# Fitting an antibody to a monooxygenase surface

The target is an antibiotic biosynthesis monooxygenase from Propionibacteriaceae, possibly a single domain of it: MSYQVIAQYRARPDTADQVAELLPRLAAASRTEAGCQAYTVNRDLEDTARFVIVETYRTAEDLATHRETEHFNEIAVGQIIPLLAHREVSAGQLDPV

The starting binder is an antibody Fv with heavy and light variable domains: VH: EVQLQQSGAELVRPGASVKLSCKASGYSFTGYADHWVKQTPVHGLEWIGAIYPGFEIIVYNQKFKGKATLTADISSTTAYMELRSLTSEDSAVYFCISDDFLEGPDYWGQGTTLTVSS VL: DIVMTQSPSSLAVSAGEKVTLSCKSSQSLFLKVNGKYRLAWYQQKPGLSPTLLIYWGSTRHSGVPDRFTGSGSGTDFTLTITSVQAEDLAVYYCKQYYYKYTFGGGTKLEIK

Computed backbone of the complex, before any changes:
Amino acid sequence: MSYQVIAQYRARPDTADQVAELLPRLAAASRTEAGCQAYTVNRDLEDTARFVIVETYRTAEDLATHRETEHFNEIAVGQIIPLLAHREVSAGQLDPV
Amino acid sequence: EVQLQQSGAELVRPGASVKLSCKASGYSFTGYADHWVKQTPVHGLEWIGAIYPGFEIIVYNQKFKGKATLTADISSTTAYMELRSLTSEDSAVYFCISDDFLEGPDYWGQGTTLTVSS
Amino acid sequence: DIVMTQSPSSLAVSAGEKVTLSCKSSQSLFLKVNGKYRLAWYQQKPGLSPTLLIYWGSTRHSGVPDRFTGSGSGTDFTLTITSVQAEDLAVYYCKQYYYKYTFGGGTKLEIK
Repeated sequence: MSYQVIAQYRARPDTADQVAELLPRLAAASRTEAGCQAYTVNRDLEDTARFVIVETYRTAEDLATHRETEHFNEIAVGQIIPLLAHREVSAGQLDPV
Repeated sequence: EVQLQQSGAELVRPGASVKLSCKASGYSFTGYADHWVKQTPVHGLEWIGAIYPGFEIIVYNQKFKGKATLTADISSTTAYMELRSLTSEDSAVYFCISDDFLEGPDYWGQGTTLTVSS
Repeated sequence: DIVMTQSPSSLAVSAGEKVTLSCKSSQSLFLKVNGKYRLAWYQQKPGLSPTLLIYWGSTRHSGVPDRFTGSGSGTDFTLTITSVQAEDLAVYYCKQYYYKYTFGGGTKLEIK
């Protein structure tokens, strides 16, 4: 089974381009994890302060492992999160393909 | 004005659990992180972990995984830390800290003294 | 994890003297997005909670006397106290907040 995460970010005023610069770095590092099956970053074309991140992991435990990585803590928590006004996360299992 | 009010001193027996609280006011609770720090004479200040209520993120110091559990209640603007399987090594002063990286300064609660003795 | 090393572990000085406290990190604390260092200094007087002196490496917190100055860059940081006063008796801690928190071991300052 796959475990999908959809994260919705809204940047604080005047931080959106900085978020857009950092997210590809987080995505590239996250894809090196054995349990990360996909990691995509999408910027809203109409509201350029909004981003959608779609992440797929083998299991929920692999998501927990992802949140313990150095790149998650350094890039996501240390650099991106302080630039956000809002973050919403939904997660769930996907049916087998 | 950011204010953090921590729960009162605790005297507990070894093997028990305790849940410490940190009531926040004067800011948007979901716009800040709540950190917990342990202080002892031997080890000084040790970071336990942080919870980001508005972002649903919890980060632990590896040393305290399995010992501490961080939670938060957005409706009551209160952060909690539960410490389990208490031993004398858990006797310390515990601080909560509210942190807003974009505004710079952080804010400390008054501390909660935990004494674990038989 | 980022390791913070403080020196000296303790010192005693006379009132009016200048002291410099050292804090070193195991990696750079520089945050490119704002050009500042995620390094803070705290003063903890006996029996009290730590109080913030300096954040962003060199920014003095509101209400902190001008005799407290934070400086440094990269991995090497200092807290300078000019004209030390009796009320400066405390333990001083540095903290990195680049990601997670890590505290230095503290420097105990005594006034003769």

The site centres on a helical stretch of the target from E68 to P82. Beside it lie H86 and R87 on a strand, R12 in a loop and Q18 on another helix. The heavy chain starts out mainly over the hydrophobic I81 to L84 region, while the light chain reaches E70, N73, E74, G78, Q79 and Q18.

All structures and binding effects here are computed, and none comes from an experiment. Antibody residues are marked heavy or light and numbered sequentially along each chain; residues without a chain name are the target's. Each step mutates the working design, the best so far, and is compared with it.

## Step 1: heavy L102P/light R38Q

Problem: Heavy L102, in CDR-H3, rests against R12 and L83. Light R38, in CDR-L1, hydrogen-bonds to the backbone of G78. What does heavy L102P/light R38Q do to predicted binding?

Solution: It weakens predicted binding greatly, and the variant has no reliable placement on the target. Proline constrains the loop and glutamine lacks arginine's reach and charge, so either could be responsible.

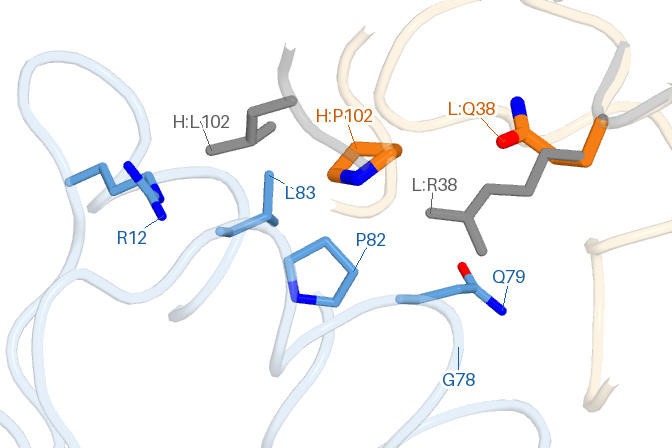
Heavy L102P/light R38Q laid onto the earlier pose near R12, G78 and L83, with old side chains gray, new ones orange and target residues blue. In every panel, a dashed line is a polar contact in that particular model; a bond that most other predictions lack is treated as absent in the text.

## Step 2: heavy L102I/light R38E

Problem: Heavy L102 still meets R12 and L83, and light R38 the G78 backbone. Is heavy L102I/light R38E predicted to be affinity-enhancing, affinity-reducing or neutral?

Solution: Strongly affinity-reducing in the prediction, with no trustworthy pose. Isoleucine branches closer to the backbone than leucine, and glutamate cannot donate arginine's hydrogen bond.

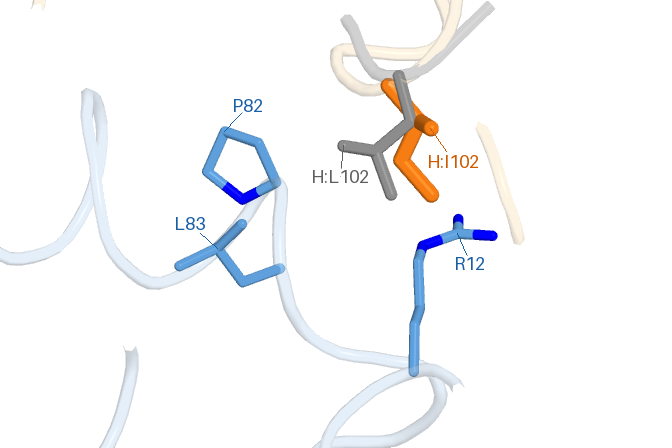
Heavy L102I laid onto the earlier pose beside R12, P82 and L83.

## Step 3: light R38E/Y99K

Problem: Light Y99, in CDR-L3, hydrogen-bonds to E70 and lies along E70, N73 and E74, while light R38 holds the G78 backbone. Suppose someone swaps in light R38E/Y99K. Is that a predicted upgrade?

Solution: No, a large predicted downgrade, and the pose becomes uncertain. Lysine might seem suited to the glutamates, but it gives up a broad ring, and light E38 brings negative charge toward the same acidic helix.

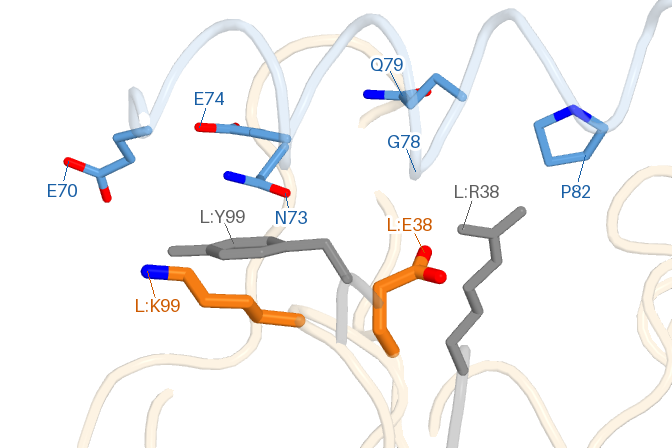
Light R38E/Y99K with E70, N73, E74 and G78.

## Step 4: light V33I/Y98S

Problem: Light V33, in CDR-L1, contacts Q18, and light Y98, in CDR-L3, contacts E74. Is light V33I/Y98S expected to hold the target more firmly than the working design does?

Solution: Yes, more firmly by prediction, and both mutations are carried forward. Light I33 reaches T15, Q18 and L83, and light S98 makes no lasting contact. Light Y99 gains V77, although light R38 loses its bond to G78. Isoleucine's extra carbon plausibly fills space, but the serine may contribute too.

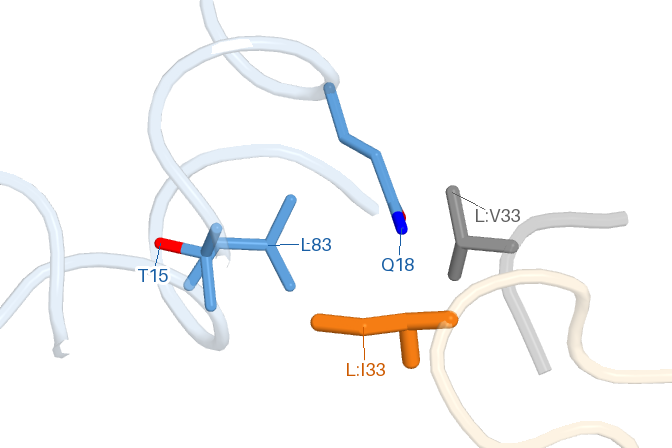
Light V33I with T15, Q18 and L83.

## Step 5: heavy Y52Q/F55Y/V59I

Problem: In CDR-H2, heavy F55 nestles against I81, L84, H86 and R87, with a backbone hydrogen bond to R87. Heavy Y52 grazes V77, and heavy V59 grazes N73 and V77. Does heavy Y52Q/F55Y/V59I improve predicted binding?

Solution: No, predicted binding is much worse, with no dependable pose. An added hydroxyl may fit poorly in the phenylalanine's niche, though the other mutations cloud that reading.

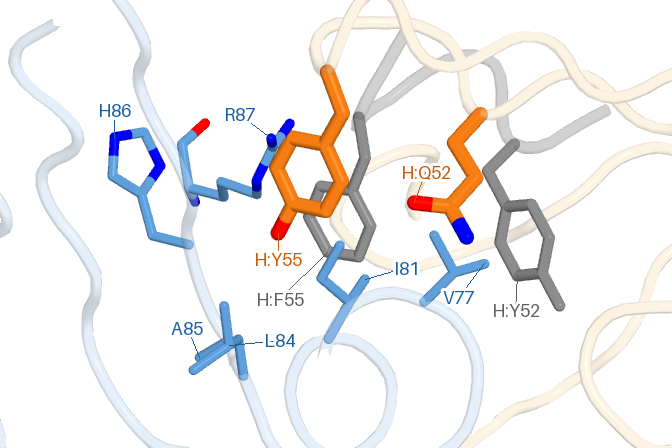
Heavy Y52Q/F55Y with V77, I81, L84, H86 and R87.

## Step 6: heavy Y52G/F55L

Problem: Heavy Y52 brushes V77, and heavy F55 sits among I81, L84, H86 and R87. What does heavy Y52G/F55L do to modelled binding?

Solution: It weakens modelled binding sharply, leaving the placement unresolved. Losing both rings probably strips much of the surface that CDR-H2 offers this hydrophobic patch.

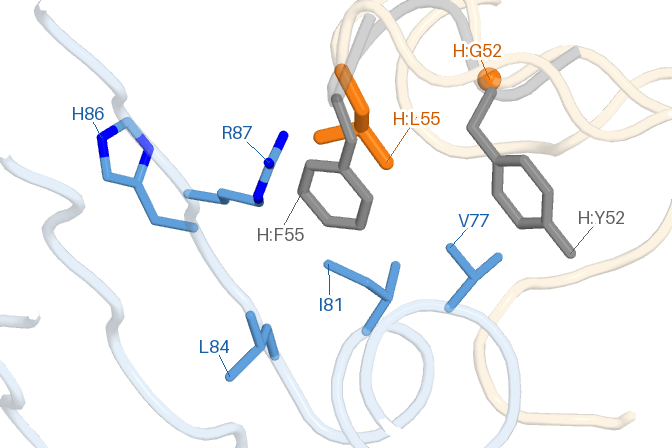
Heavy Y52G/F55L laid onto the earlier pose by V77, I81, L84 and R87.

## Step 7: heavy F101I/light K32D

Problem: Heavy F101, in CDR-H3, leans on P82. Light K32, in CDR-L1, only skims Q18 and E21. How is heavy F101I/light K32D classed in prediction: enhancing, reducing or neutral?

Solution: Affinity-enhancing, as computed, and both mutations join the working design. Heavy I101 keeps P82, light D32 forms a salt bridge with R25, and light Y99 gains contact with E70. Offering R25 an opposite charge is a likely benefit, though neither mutation is tested alone.

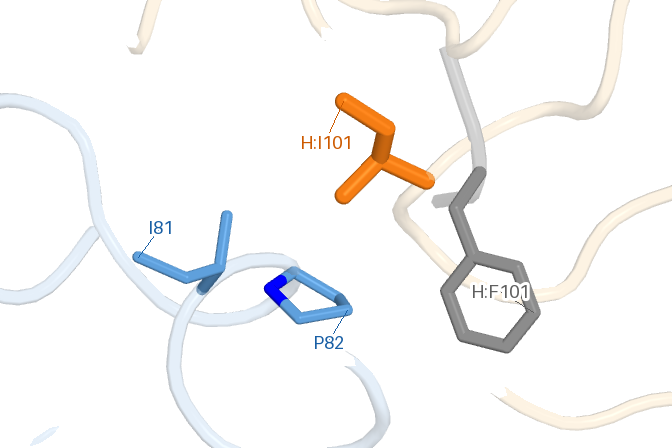
Heavy F101I with I81 and P82.

## Step 8: heavy G31P/light L31F/Y99L

Problem: Heavy G31, in CDR-H1, lightly touches R12, and light L31 rests on Q79. Light Y99 bonds to E70 and covers E70, N73, E74 and V77. Would heavy G31P/light L31F/Y99L be a predicted upgrade?

Solution: No, a steep predicted downgrade. Heavy P31 meets R12, but light F31 finds no stable contact and light L99 retains only V77. The salt bridges from light D32 to R25 and light R38 to E74 both disappear. Lost polar pairing seems to outweigh new contacts with A85 and L83.

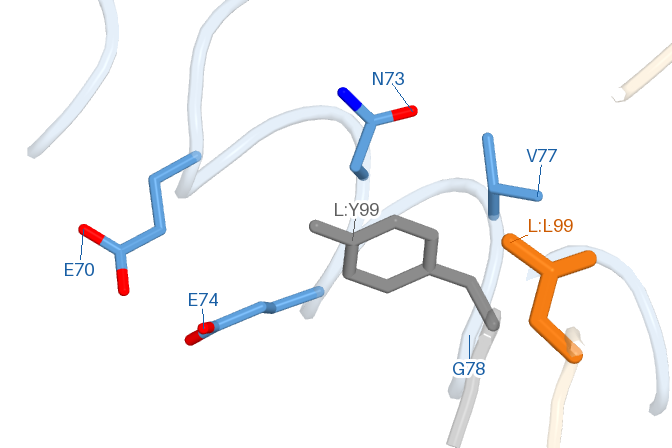
Light Y99L with E70, N73, E74 and V77.

## Step 9: heavy F55L/L102Q

Problem: Heavy F55 contacts I81, L84, H86 and R87, and heavy L102 contacts R12. Is the target expected to be bound more firmly with heavy F55L/L102Q?

Solution: No, far less firmly in the model. Heavy L55 keeps I81, R87 and the backbone hydrogen bond but misses L84 and H86. Heavy Q102 only brushes R12, P82 and L83. Leucine appears too small for the niche, and glutamine may add to the loss.

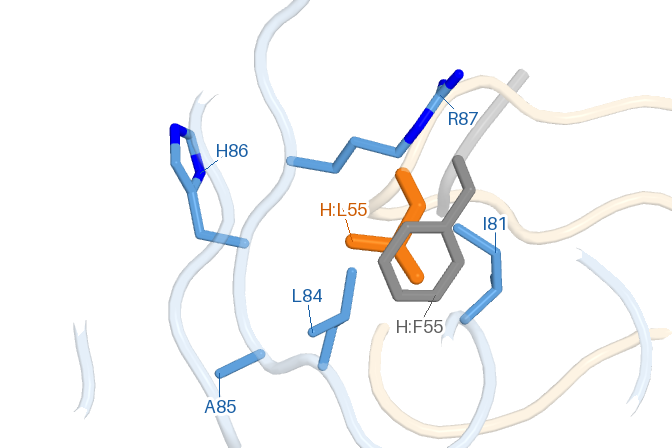
Heavy F55L with I81, L84, H86 and R87.

## Step 10: light S98K/Y99V

Problem: Light S98 grazes E74, while light Y99 bonds to E70 and spans the helix to V77. Does light S98K/Y99V improve computed binding?

Solution: No, it makes computed binding worse. Light K98 merely skims N73 and E74. Light V99 touches E70 and E74 but loses N73, V77 and the hydrogen bond. Light R38 trades its E74 salt bridge for the G78 backbone. New contacts from heavy E103 and light K100 apparently do not compensate.

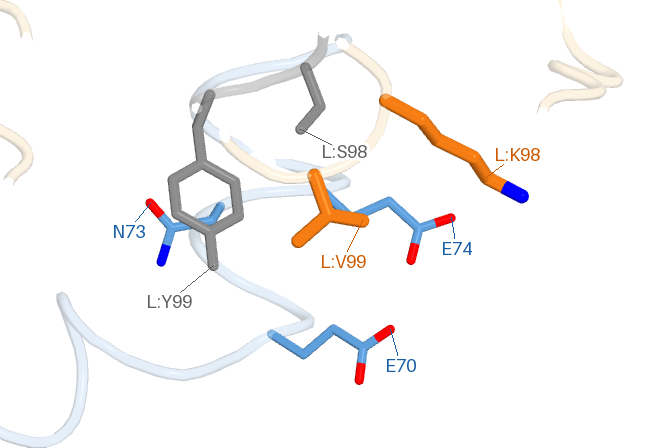
Light S98K/Y99V with E70, N73 and E74, the old binder laid onto the new pose.

## Step 11: heavy Y52K/light I33L

Problem: Heavy Y52 lies against V77, and light I33 now sits against Q18, E21 and L22. What does heavy Y52K/light I33L do to predicted binding?

Solution: It weakens predicted binding severely, and no credible pose emerges. Lysine puts charge beside a hydrophobic residue, while leucine changes the branching at light 33. Either may spoil the fit.

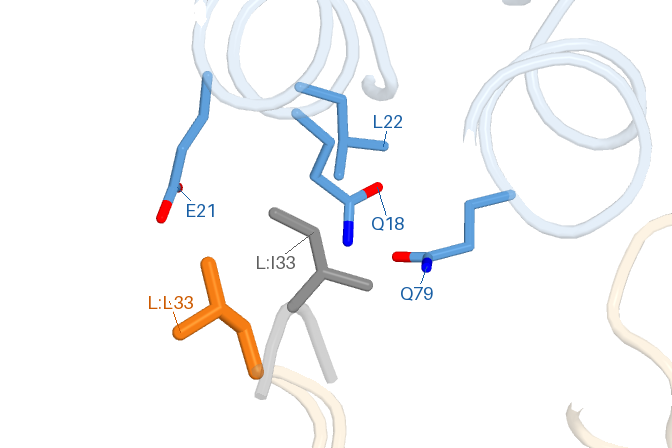
Light I33L laid onto the earlier pose near Q18, E21 and L22.

## Step 12: heavy F55R/light I33E/Y99M

Problem: Heavy F55 occupies the niche between I81 and R87, light I33 meets Q18, E21 and L22, and light Y99 bonds to E70. Is heavy F55R/light I33E/Y99M predicted to enhance affinity, reduce it or be neutral?

Solution: It is predicted to reduce affinity greatly, with no settled pose. Arginine near R87 and glutamate near E21 would each face a like charge, and methionine lacks tyrosine's hydroxyl.

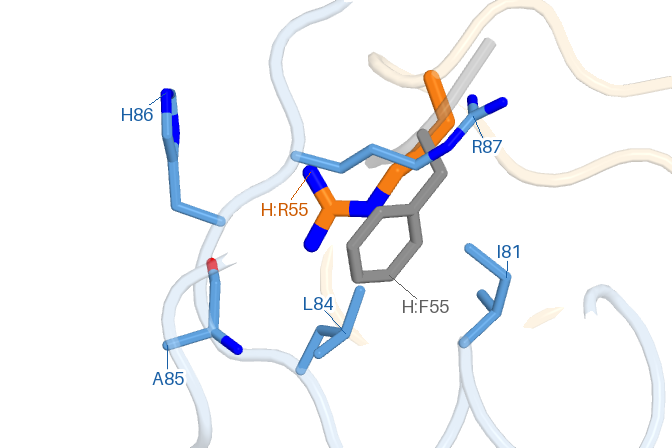
Heavy F55R laid onto the earlier pose by I81, L84, H86 and R87.

## Step 13: heavy V59S/I101W/light R38Y

Problem: Heavy V59 skims N73 and V77, heavy I101 rests on P82, and light R38 pairs with E74. Suppose heavy V59S/I101W/light R38Y goes in. Is that an upgrade for modelled binding?

Solution: No, a major downgrade in the model. Heavy W101 reaches G78 as well as P82, and heavy S59 just brushes N73. Light Y38 has no persistent contact, and light Y99 loses V77 and its E70 bond. The bulkier ring apparently cannot offset a looser grip along the helix.

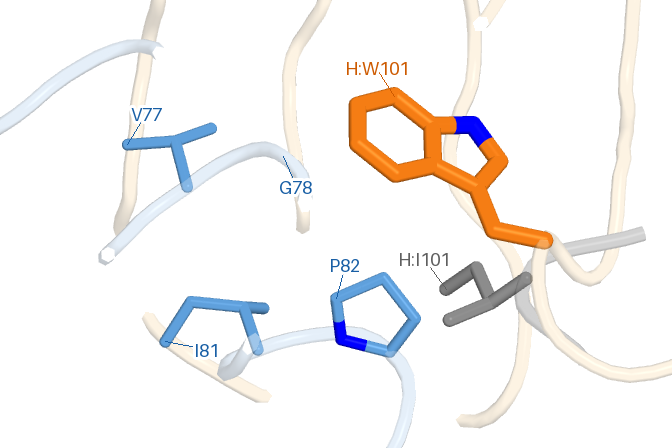
Heavy I101W with V77, G78, I81 and P82.

## Step 14: heavy L102W/light Y99S

Problem: Heavy L102 touches R12, and light Y99 stretches from E70 to V77. Is heavy L102W/light Y99S expected to bind the target more firmly?

Solution: No, much less firmly by prediction, and its position is uncertain. Serine is probably too short to replace the tyrosine, so this says little about tryptophan itself at heavy 102.

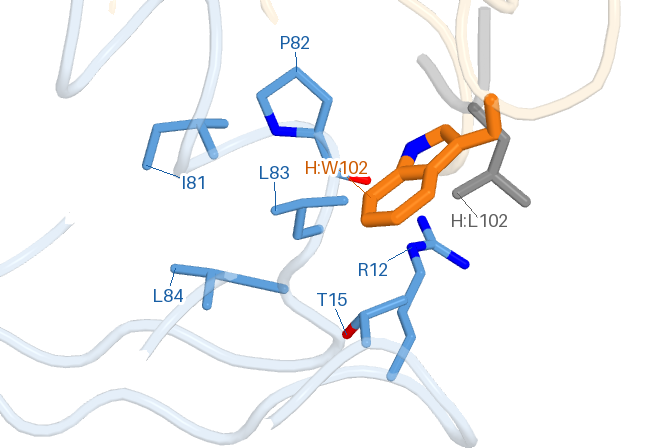
Heavy L102W laid onto the earlier pose near R12, T15, P82 and L83.

## Step 15: heavy I57V/light D32H

Problem: Heavy I57, in CDR-H2, contacts V77 and I81, and light D32 pairs with R25. Does heavy I57V/light D32H improve predicted binding?

Solution: No, predicted binding is far worse. Heavy V57 keeps V77 but no longer reaches I81, and light H32 only grazes R25. The lost carbon and the lost charge probably both matter.

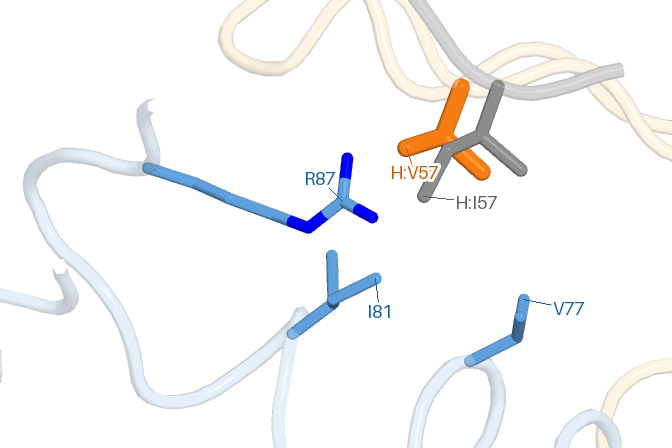
Heavy I57V with V77, I81 and R87.

## Step 16: heavy I57P/light I33V

Problem: Heavy I57 bridges V77 and I81, while light I33 contacts Q18, E21 and L22. What does heavy I57P/light I33V do to computed binding?

Solution: It weakens computed binding greatly, with no reliable pose. The starting design docks with valine at light 33, so proline distorting CDR-H2 is the stronger suspect.

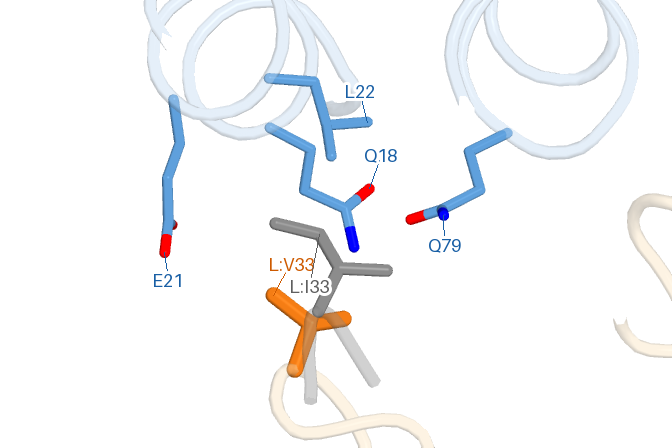
Light I33V laid onto the earlier pose near Q18, E21 and L22.

## Step 17: heavy Y32H/I101P/light I33L

Problem: Heavy Y32, in CDR-H1, has no regular target contact. Heavy I101 meets P82, and light I33 meets Q18, E21 and L22. Is heavy Y32H/I101P/light I33L enhancing, reducing or neutral for predicted affinity?

Solution: Strongly reducing, as predicted. Heavy H32 stays uninvolved, heavy P101 keeps P82, and light L33 keeps Q18 and L22. However, light L31 leaves Q79, and light D32 and R38 lose their salt bridges. CDR-L1 seems to be unseated, though which mutation causes this is unclear.

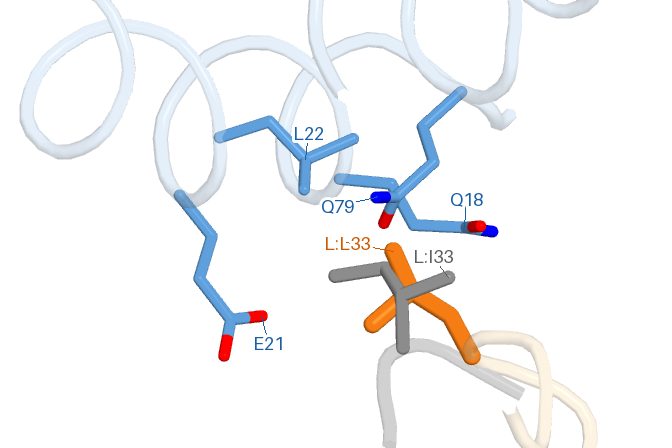
Light I33L with Q18, E21, L22 and Q79.

## Step 18: heavy L102Y/light Y97F/S98T

Problem: Heavy L102 rests on R12. In CDR-L3, light Y97 makes no lasting contact and light S98 grazes E74. Would heavy L102Y/light Y97F/S98T be a predicted upgrade?

Solution: Yes, a predicted upgrade, and all three mutations are kept. Heavy Y102 contacts T15 as well as R12, while light F97 and T98 behave much like their predecessors. A ring lying along arginine is a plausible source of the gain, but the light mutations could help indirectly.

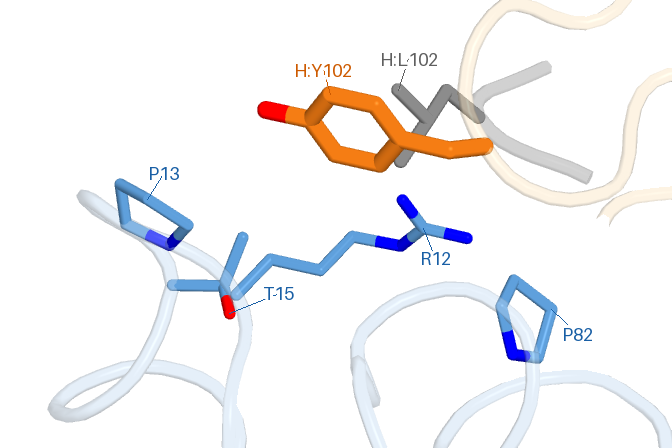
Heavy L102Y with R12, P13, T15 and P82.

## The resulting design

The best design overall comes from step 18: VH: EVQLQQSGAELVRPGASVKLSCKASGYSFTGYADHWVKQTPVHGLEWIGAIYPGFEIIVYNQKFKGKATLTADISSTTAYMELRSLTSEDSAVYFCISDDIYEGPDYWGQGTTLTVSS VL: DIVMTQSPSSLAVSAGEKVTLSCKSSQSLFLDINGKYRLAWYQQKPGLSPTLLIYWGSTRHSGVPDRFTGSGSGTDFTLTITSVQAEDLAVYYCKQFTYKYTFGGGTKLEIK

It differs from the start by heavy F101I/L102Y and light K32D/V33I/Y97F/Y98T. It is predicted to bind far better, and its interface is modelled with confidence.

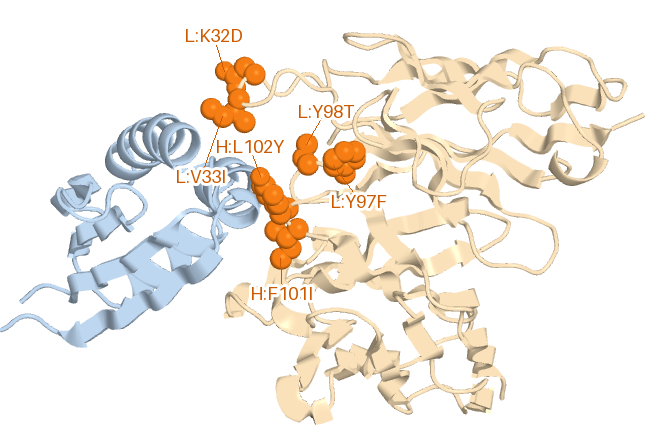
The whole final complex, with the target pale blue, the binder pale orange and side chains that differ from the start as orange spheres.

## What this target wants

Every step combines mutations, so preferences at single positions are inferences.

Around V77, I81 and R87, the predictions favor aromatic and hydrophobic side chains: heavy Y52, F55 and I57. Heavy F55 also reaches L84 and H86 and makes a backbone hydrogen bond to R87. In CDR-H3 they favor isoleucine at heavy 101 against I81 and P82, and tyrosine at heavy 102 against R12 and T15.

On the light chain they favor matched charges, with D32 facing R25 despite nearby E21, and R38 pairing with E74 while bonding to the G78 backbone. Light I33 fits against Q18, E21 and L22, and light L31 against Q79. Light Y99 supplies both a hydrogen bond to E70 and a ring along the helix, while light 98 can be small.

The predictions argue against replacing heavy Y52, F55 or I57, or light R38 or Y99, since every variant that does so fares worse. They also disfavor losing the salt bridges, adding charge at the hydrophobic contacts and introducing proline into the heavy-chain binding loops.